Side-chain swaps in a nanobody against FlgN

The nanobody covered a mostly helical face of FlgN from Candidatus Photodesmus katoptron, where glutamates and other polar residues lay beside a tyrosine, a histidine and small hydrophobic patches. All structures and binding effects described here came from computation, not measurement.

Target sequence: MLSDLLVYQLKNATQLAALLEKEKLAIANRNSSQIEFLAKEKIALIEQLKETDNHINSYPDISNIIKIKNFSKQIDKIYSIIRECKVLNLINGEVLERVRLSFSRLHSLIQEDNENGSIIYNSVGKKFTINTPGTDIKV

Starting nanobody: QVQLQESGGGLVQPGGSLRLSCAASGDIFSIIIMGWYRQSPGKQRELVATIFSNGMALHVYSVKGRFTISRENAKNAWYLQMNSLKPEDTGVYYCHARLYNGARSWGQGTQVTVSS

Numbering runs sequentially along each chain and follows no antibody scheme. Every swap was made in the binder, and each variant was built on and compared with the working design, the best one up to that point.

The first variant carried I33L in CDR1, where isoleucine had rested against target E47 and E51. With this swap in the binder, binding was predicted to improve. Leucine kept both contacts, and binder Y100 gained one with target A44. Moving the side-chain branch away from the backbone may have eased the fit against the glutamates' carbon stems. This variant became the working design.

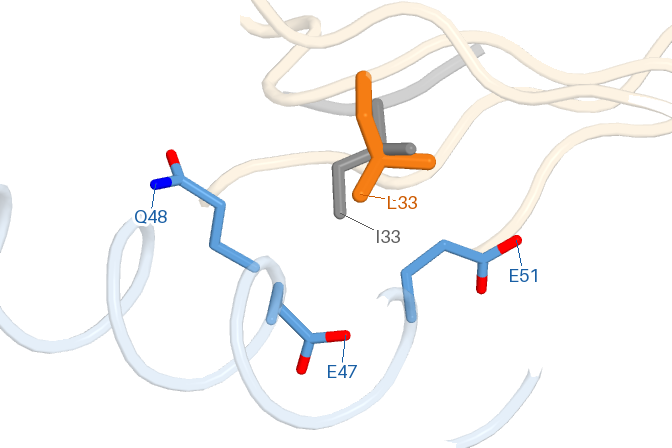
I33L beside target E47, Q48 and E51, with the old side chain gray, the new one orange and target residues blue. These views use one predicted model apiece and draw its polar contacts as dashes; the text follows the consensus of the predictions, so the two can differ.

The next variant paired I32F in CDR1 with F52Y in CDR2. Binder I32 had touched target A44 and E47, while F52 had lain against target Y8, Q48 and E51. The computed outcome for binding was a steep decline. No reliable placement on the target emerged. Either the bulk at 32 or the hydroxyl at 52 could have disturbed the fit.

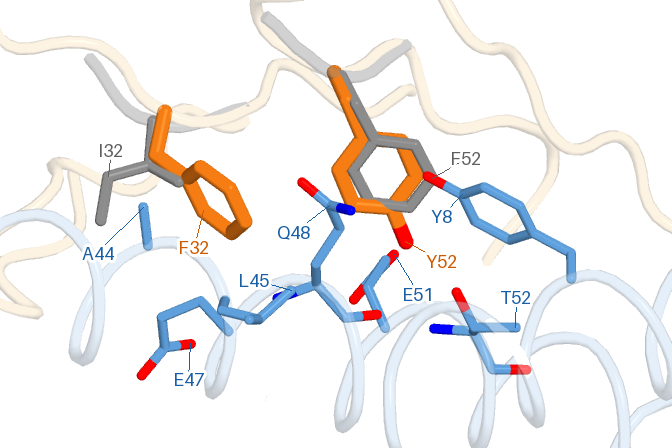
I32F and F52Y overlaid on the working design's pose, near target Y8, A44, E47, Q48 and E51.

F52V came with M56L, changing two CDR2 residues that both leaned on target Y8. The pair's predicted effect on binding was strongly unfavorable. The binder's position became uncertain. Shortening both side chains may have withdrawn support from the target tyrosine, though their shares in the loss could not be separated.

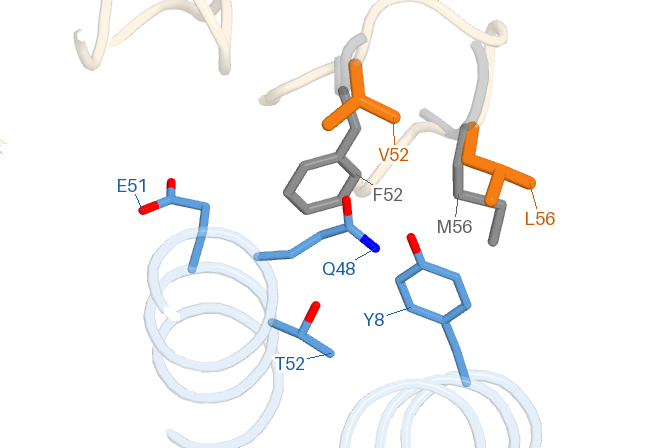
F52V and M56L superimposed on the working design's pose, with target Y8, Q48, E51 and T52.

Another variant combined I31L, at a CDR1 position with no consistent target contact, and F52L, at the ring facing target Y8, Q48 and E51. With these introduced, predicted affinity fell sharply. The model found no convincing complex. Leucine preserved hydrophobicity at 52 but lacked a flat aromatic face, a plausible cause, although I31L might also have altered its loop.

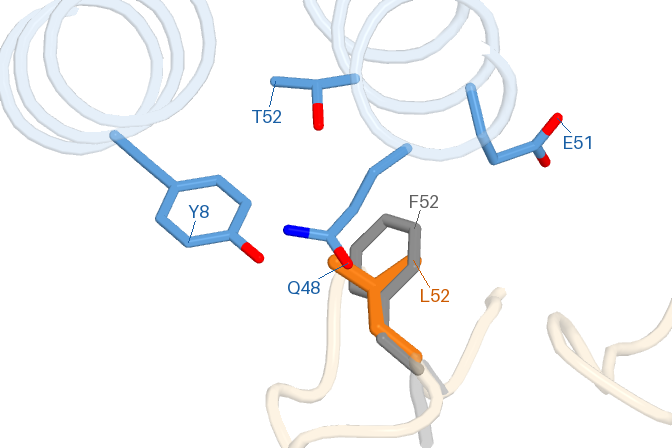
F52L placed on the working design's pose, beside target Y8, Q48, E51 and T52.

F52R then replaced the same ring with no accompanying swap, and was expected to worsen binding greatly. No dependable bound arrangement resulted. Arginine could in principle have paired with target E51, so the loss suggested that the ring's packing mattered more here than an opposite charge.

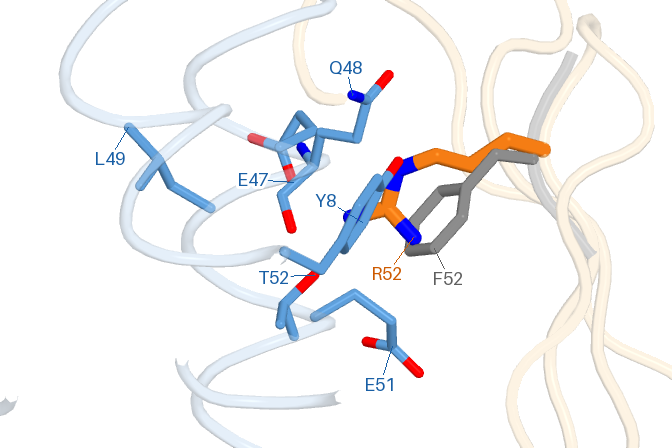
F52R overlaid on the working design's pose, among target Y8, E47, Q48, E51 and T52.

L33P and T50S were tried together. Binder L33 had touched target E47 and E51, and T50 in CDR2 had nestled against target E51 and H55, hydrogen bonding to both. Modelled with the target, this variant appeared a much weaker binder. Serine retained threonine's contacts, but proline reached only E47. Binder I32 gained contact with target I43, and binder R98 added packing against E47. Proline's lost contact and constrained backbone seemed the likelier cause, although threonine's missing methyl could have contributed.

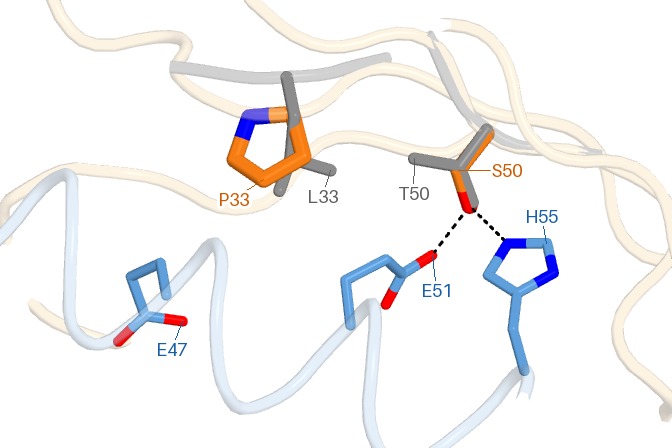
L33P and T50S beside target E47, E51 and H55.

I32K was coupled with L58F in CDR2. The isoleucine had met target A44 and E47, and the leucine had sat against target L5, T52 and H55. When both were swapped, binding was predicted to weaken severely. The variant could not be placed with confidence. Lysine may have been a poor substitute for hydrophobic packing on A44, but this pair did not isolate either swap.

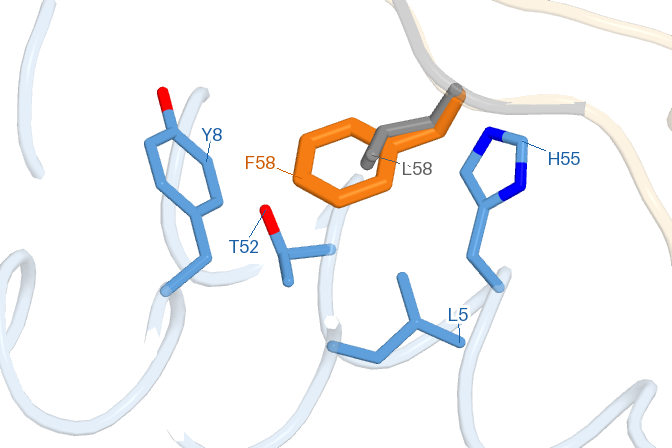
L58F superimposed on the working design's pose, near target L5, Y8, T52 and H55.

A single change, N54G, removed a binder CDR2 side chain that had only grazed target Y8 and Q48. The modelled result was a large decline in binding. Glycine made no lasting target contact, and so small a contact change did not explain the loss. Added loop flexibility near binder F52 was one possibility.

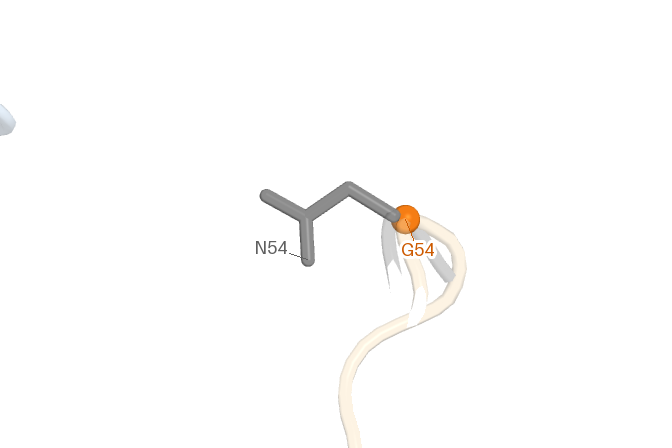
N54G with the earlier binder laid onto the new pose and no target residue near enough to draw.

Y100F removed the hydroxyl from a CDR3 tyrosine that had rested on target K40, I43 and A44. Its computed effect on binding was highly unfavorable. Phenylalanine merely brushed I43, while binder R98 gained packing against target E47. The hydroxyl may have helped seat the ring at this partly polar site, although no hydrogen bond from it to the target had been identified.

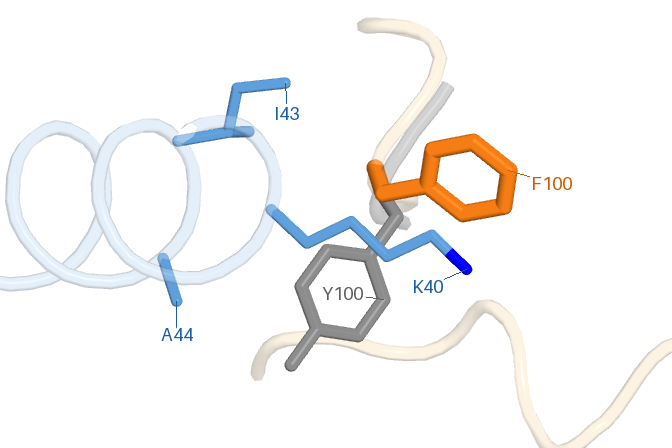
Y100F beside target K40, I43 and A44.

L33R put a positive charge where leucine had lain against target E47 and E51. With it introduced, predicted affinity dropped steeply. No trustworthy complex was obtained. Despite its acidic neighbours, this position seemed to favor hydrophobic packing, and a second arginine may have crowded binder R98, which already paired with both glutamates.

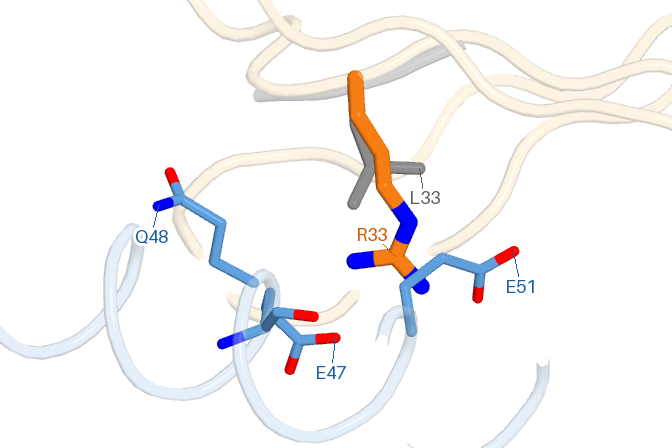
L33R overlaid on the working design's pose, facing target E47, Q48 and E51.

F52T and L58I changed the ring beside target Y8, Q48 and E51 and the leucine beside target L5, T52 and H55. The pair was expected to make binding far worse. The binder's placement was unresolved. Both replacements branch close to the backbone and may have fitted poorly, and threonine also gave up most of the ring's surface.

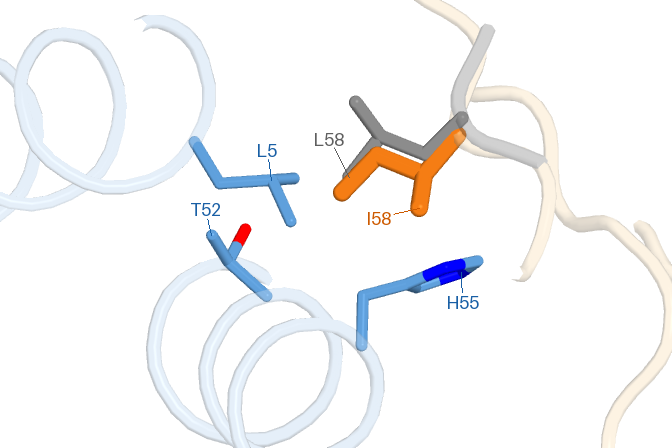
L58I placed on the working design's pose, with target L5, T52 and H55.

T50R was combined with L58F. Both original residues had touched target H55, with threonine also bonding to target E51 and leucine reaching target L5 and T52. In the model, this variant looked a far weaker binder. It yielded no credible bound position. Arginine may have been too long for threonine's close hydrogen bonds, though the effect of L58F again could not be separated.

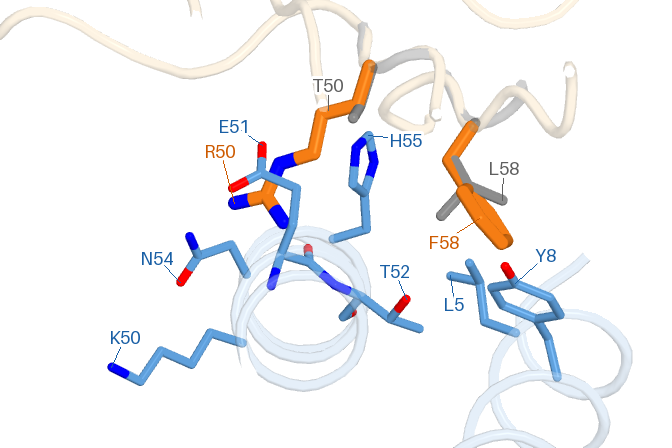
T50R and L58F superimposed on the working design's pose, near target L5, Y8, E51, T52 and H55.

F52M was tried alone at the ring touching target Y8, Q48 and E51. With methionine in its place, binding was predicted to weaken greatly. The model left it unclear where the binder sat. Methionine is hydrophobic and only somewhat smaller, which suggested that the site depended on phenylalanine's rigid, flat shape.

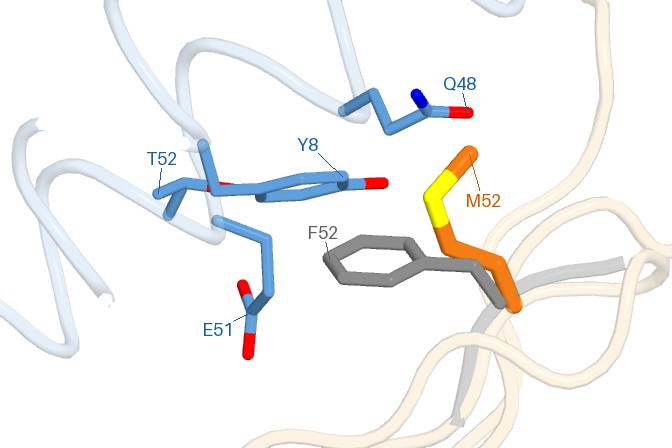
F52M overlaid on the working design's pose, beside target Y8, Q48, E51 and T52.

T50Y and F52Y replaced the threonine bonded to target E51 and H55 and the phenylalanine against target Y8, Q48 and E51. The computed outcome was a sharp decline in binding. No well-defined complex formed in the model. Crowding around E51 was plausible, and although both variants containing F52Y had fared badly, neither tested it alone.

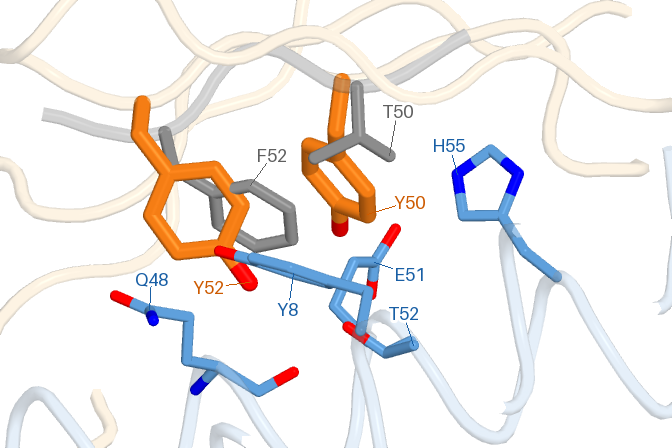
T50Y and F52Y overlaid on the working design's pose, beside target Y8, Q48, E51, T52 and H55.

L33F was paired with R98S in CDR3. Leucine had packed against target E47 and E51, and arginine had formed salt bridges with both. The predicted effect on binding was favorable. Phenylalanine kept both packing contacts, serine hydrogen bonded to E47, and binder R104 gained a salt bridge with E51. The smaller residue at 98 may have made room for the ring and for R104, but neither swap could be credited alone. Both entered the working design.

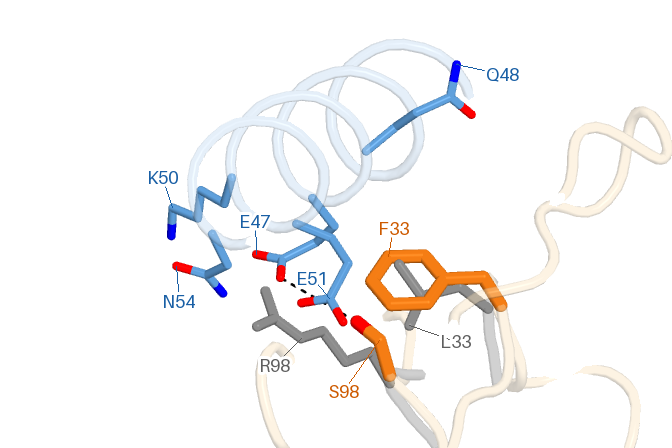
L33F and R98S near target E47, Q48, K50, E51 and N54.

S53R and L58F were then made in CDR2, where serine had lacked a stable target contact and leucine had touched target L5, T52 and H55. With these introduced, predicted affinity rose. Arginine formed a salt bridge with target E41 and a hydrogen bond to target Q48, while phenylalanine lay against target D4, L5, Y8 and H55. Binder F33 gained contact with target Q48 and binder V60 with target S58, while binder Y100 lost target I43. Both the charge pair and the broader ring may have helped. The result also suggested that the earlier losses with L58F had arisen from its partners or surroundings. Both swaps were kept.

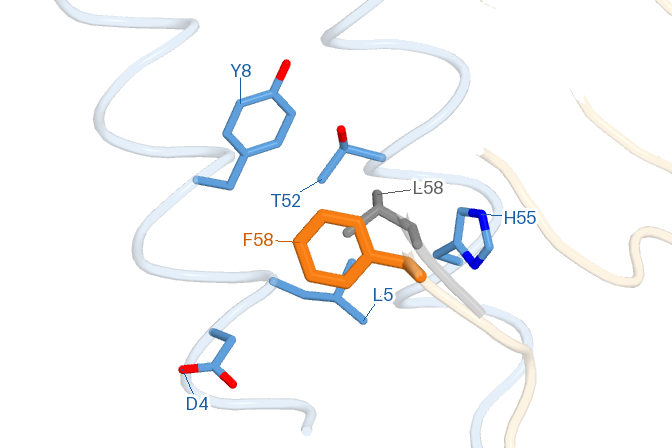
L58F beside target D4, L5, Y8, T52 and H55.

That variant was the best overall. It differed from the start by I33F, S53R, L58F and R98S, and was predicted to bind far better, with a confidently modelled interface.

Final nanobody: QVQLQESGGGLVQPGGSLRLSCAASGDIFSIIFMGWYRQSPGKQRELVATIFRNGMAFHVYSVKGRFTISRENAKNAWYLQMNSLKPEDTGVYYCHASLYNGARSWGQGTQVTVSS

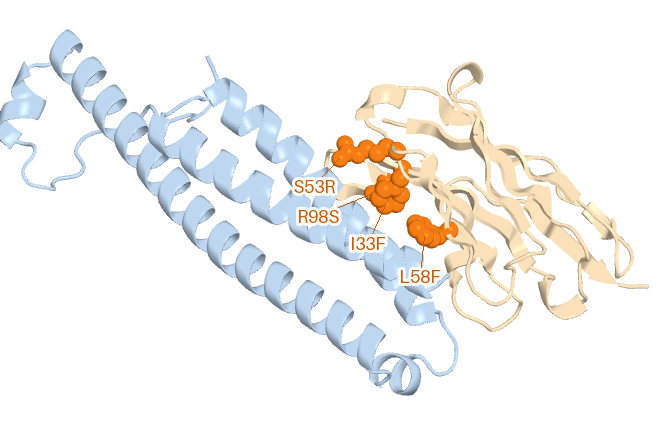
The whole final complex, with the target pale blue, the binder pale orange and the side chains changed from the start as orange spheres.

The predictions favored a binder that laid hydrophobic side chains along the target's helices and placed polar partners precisely. At the centre, binder position 52 favored phenylalanine against target Y8, Q48 and E51, and position 50 a small hydroxyl-bearing residue, threonine in the best design, bonded to target E51 and H55. Position 33 favored leucine, or phenylalanine together with serine at 98. In the final complex, binder R104 and framework Y37 also engaged target E51. Arginine at 53 and phenylalanine at 58 together extended the interface to target E41 and D4, while position 100 favored tyrosine against target K40 and A44. Binder I32, L47, M56, V60 and Y61 supplied the surrounding packing.

The predictions argued against replacing binder F52, removing the hydroxyl of Y100, or putting glycine at 54 or arginine at 33. Proline at 33, bulky residues at 50, and phenylalanine or lysine at 32 were also suspect, though tested only in pairs. A nearby target glutamate was not sufficient reason to add arginine: the only added arginine that was kept took a previously idle position and left the central packing in place.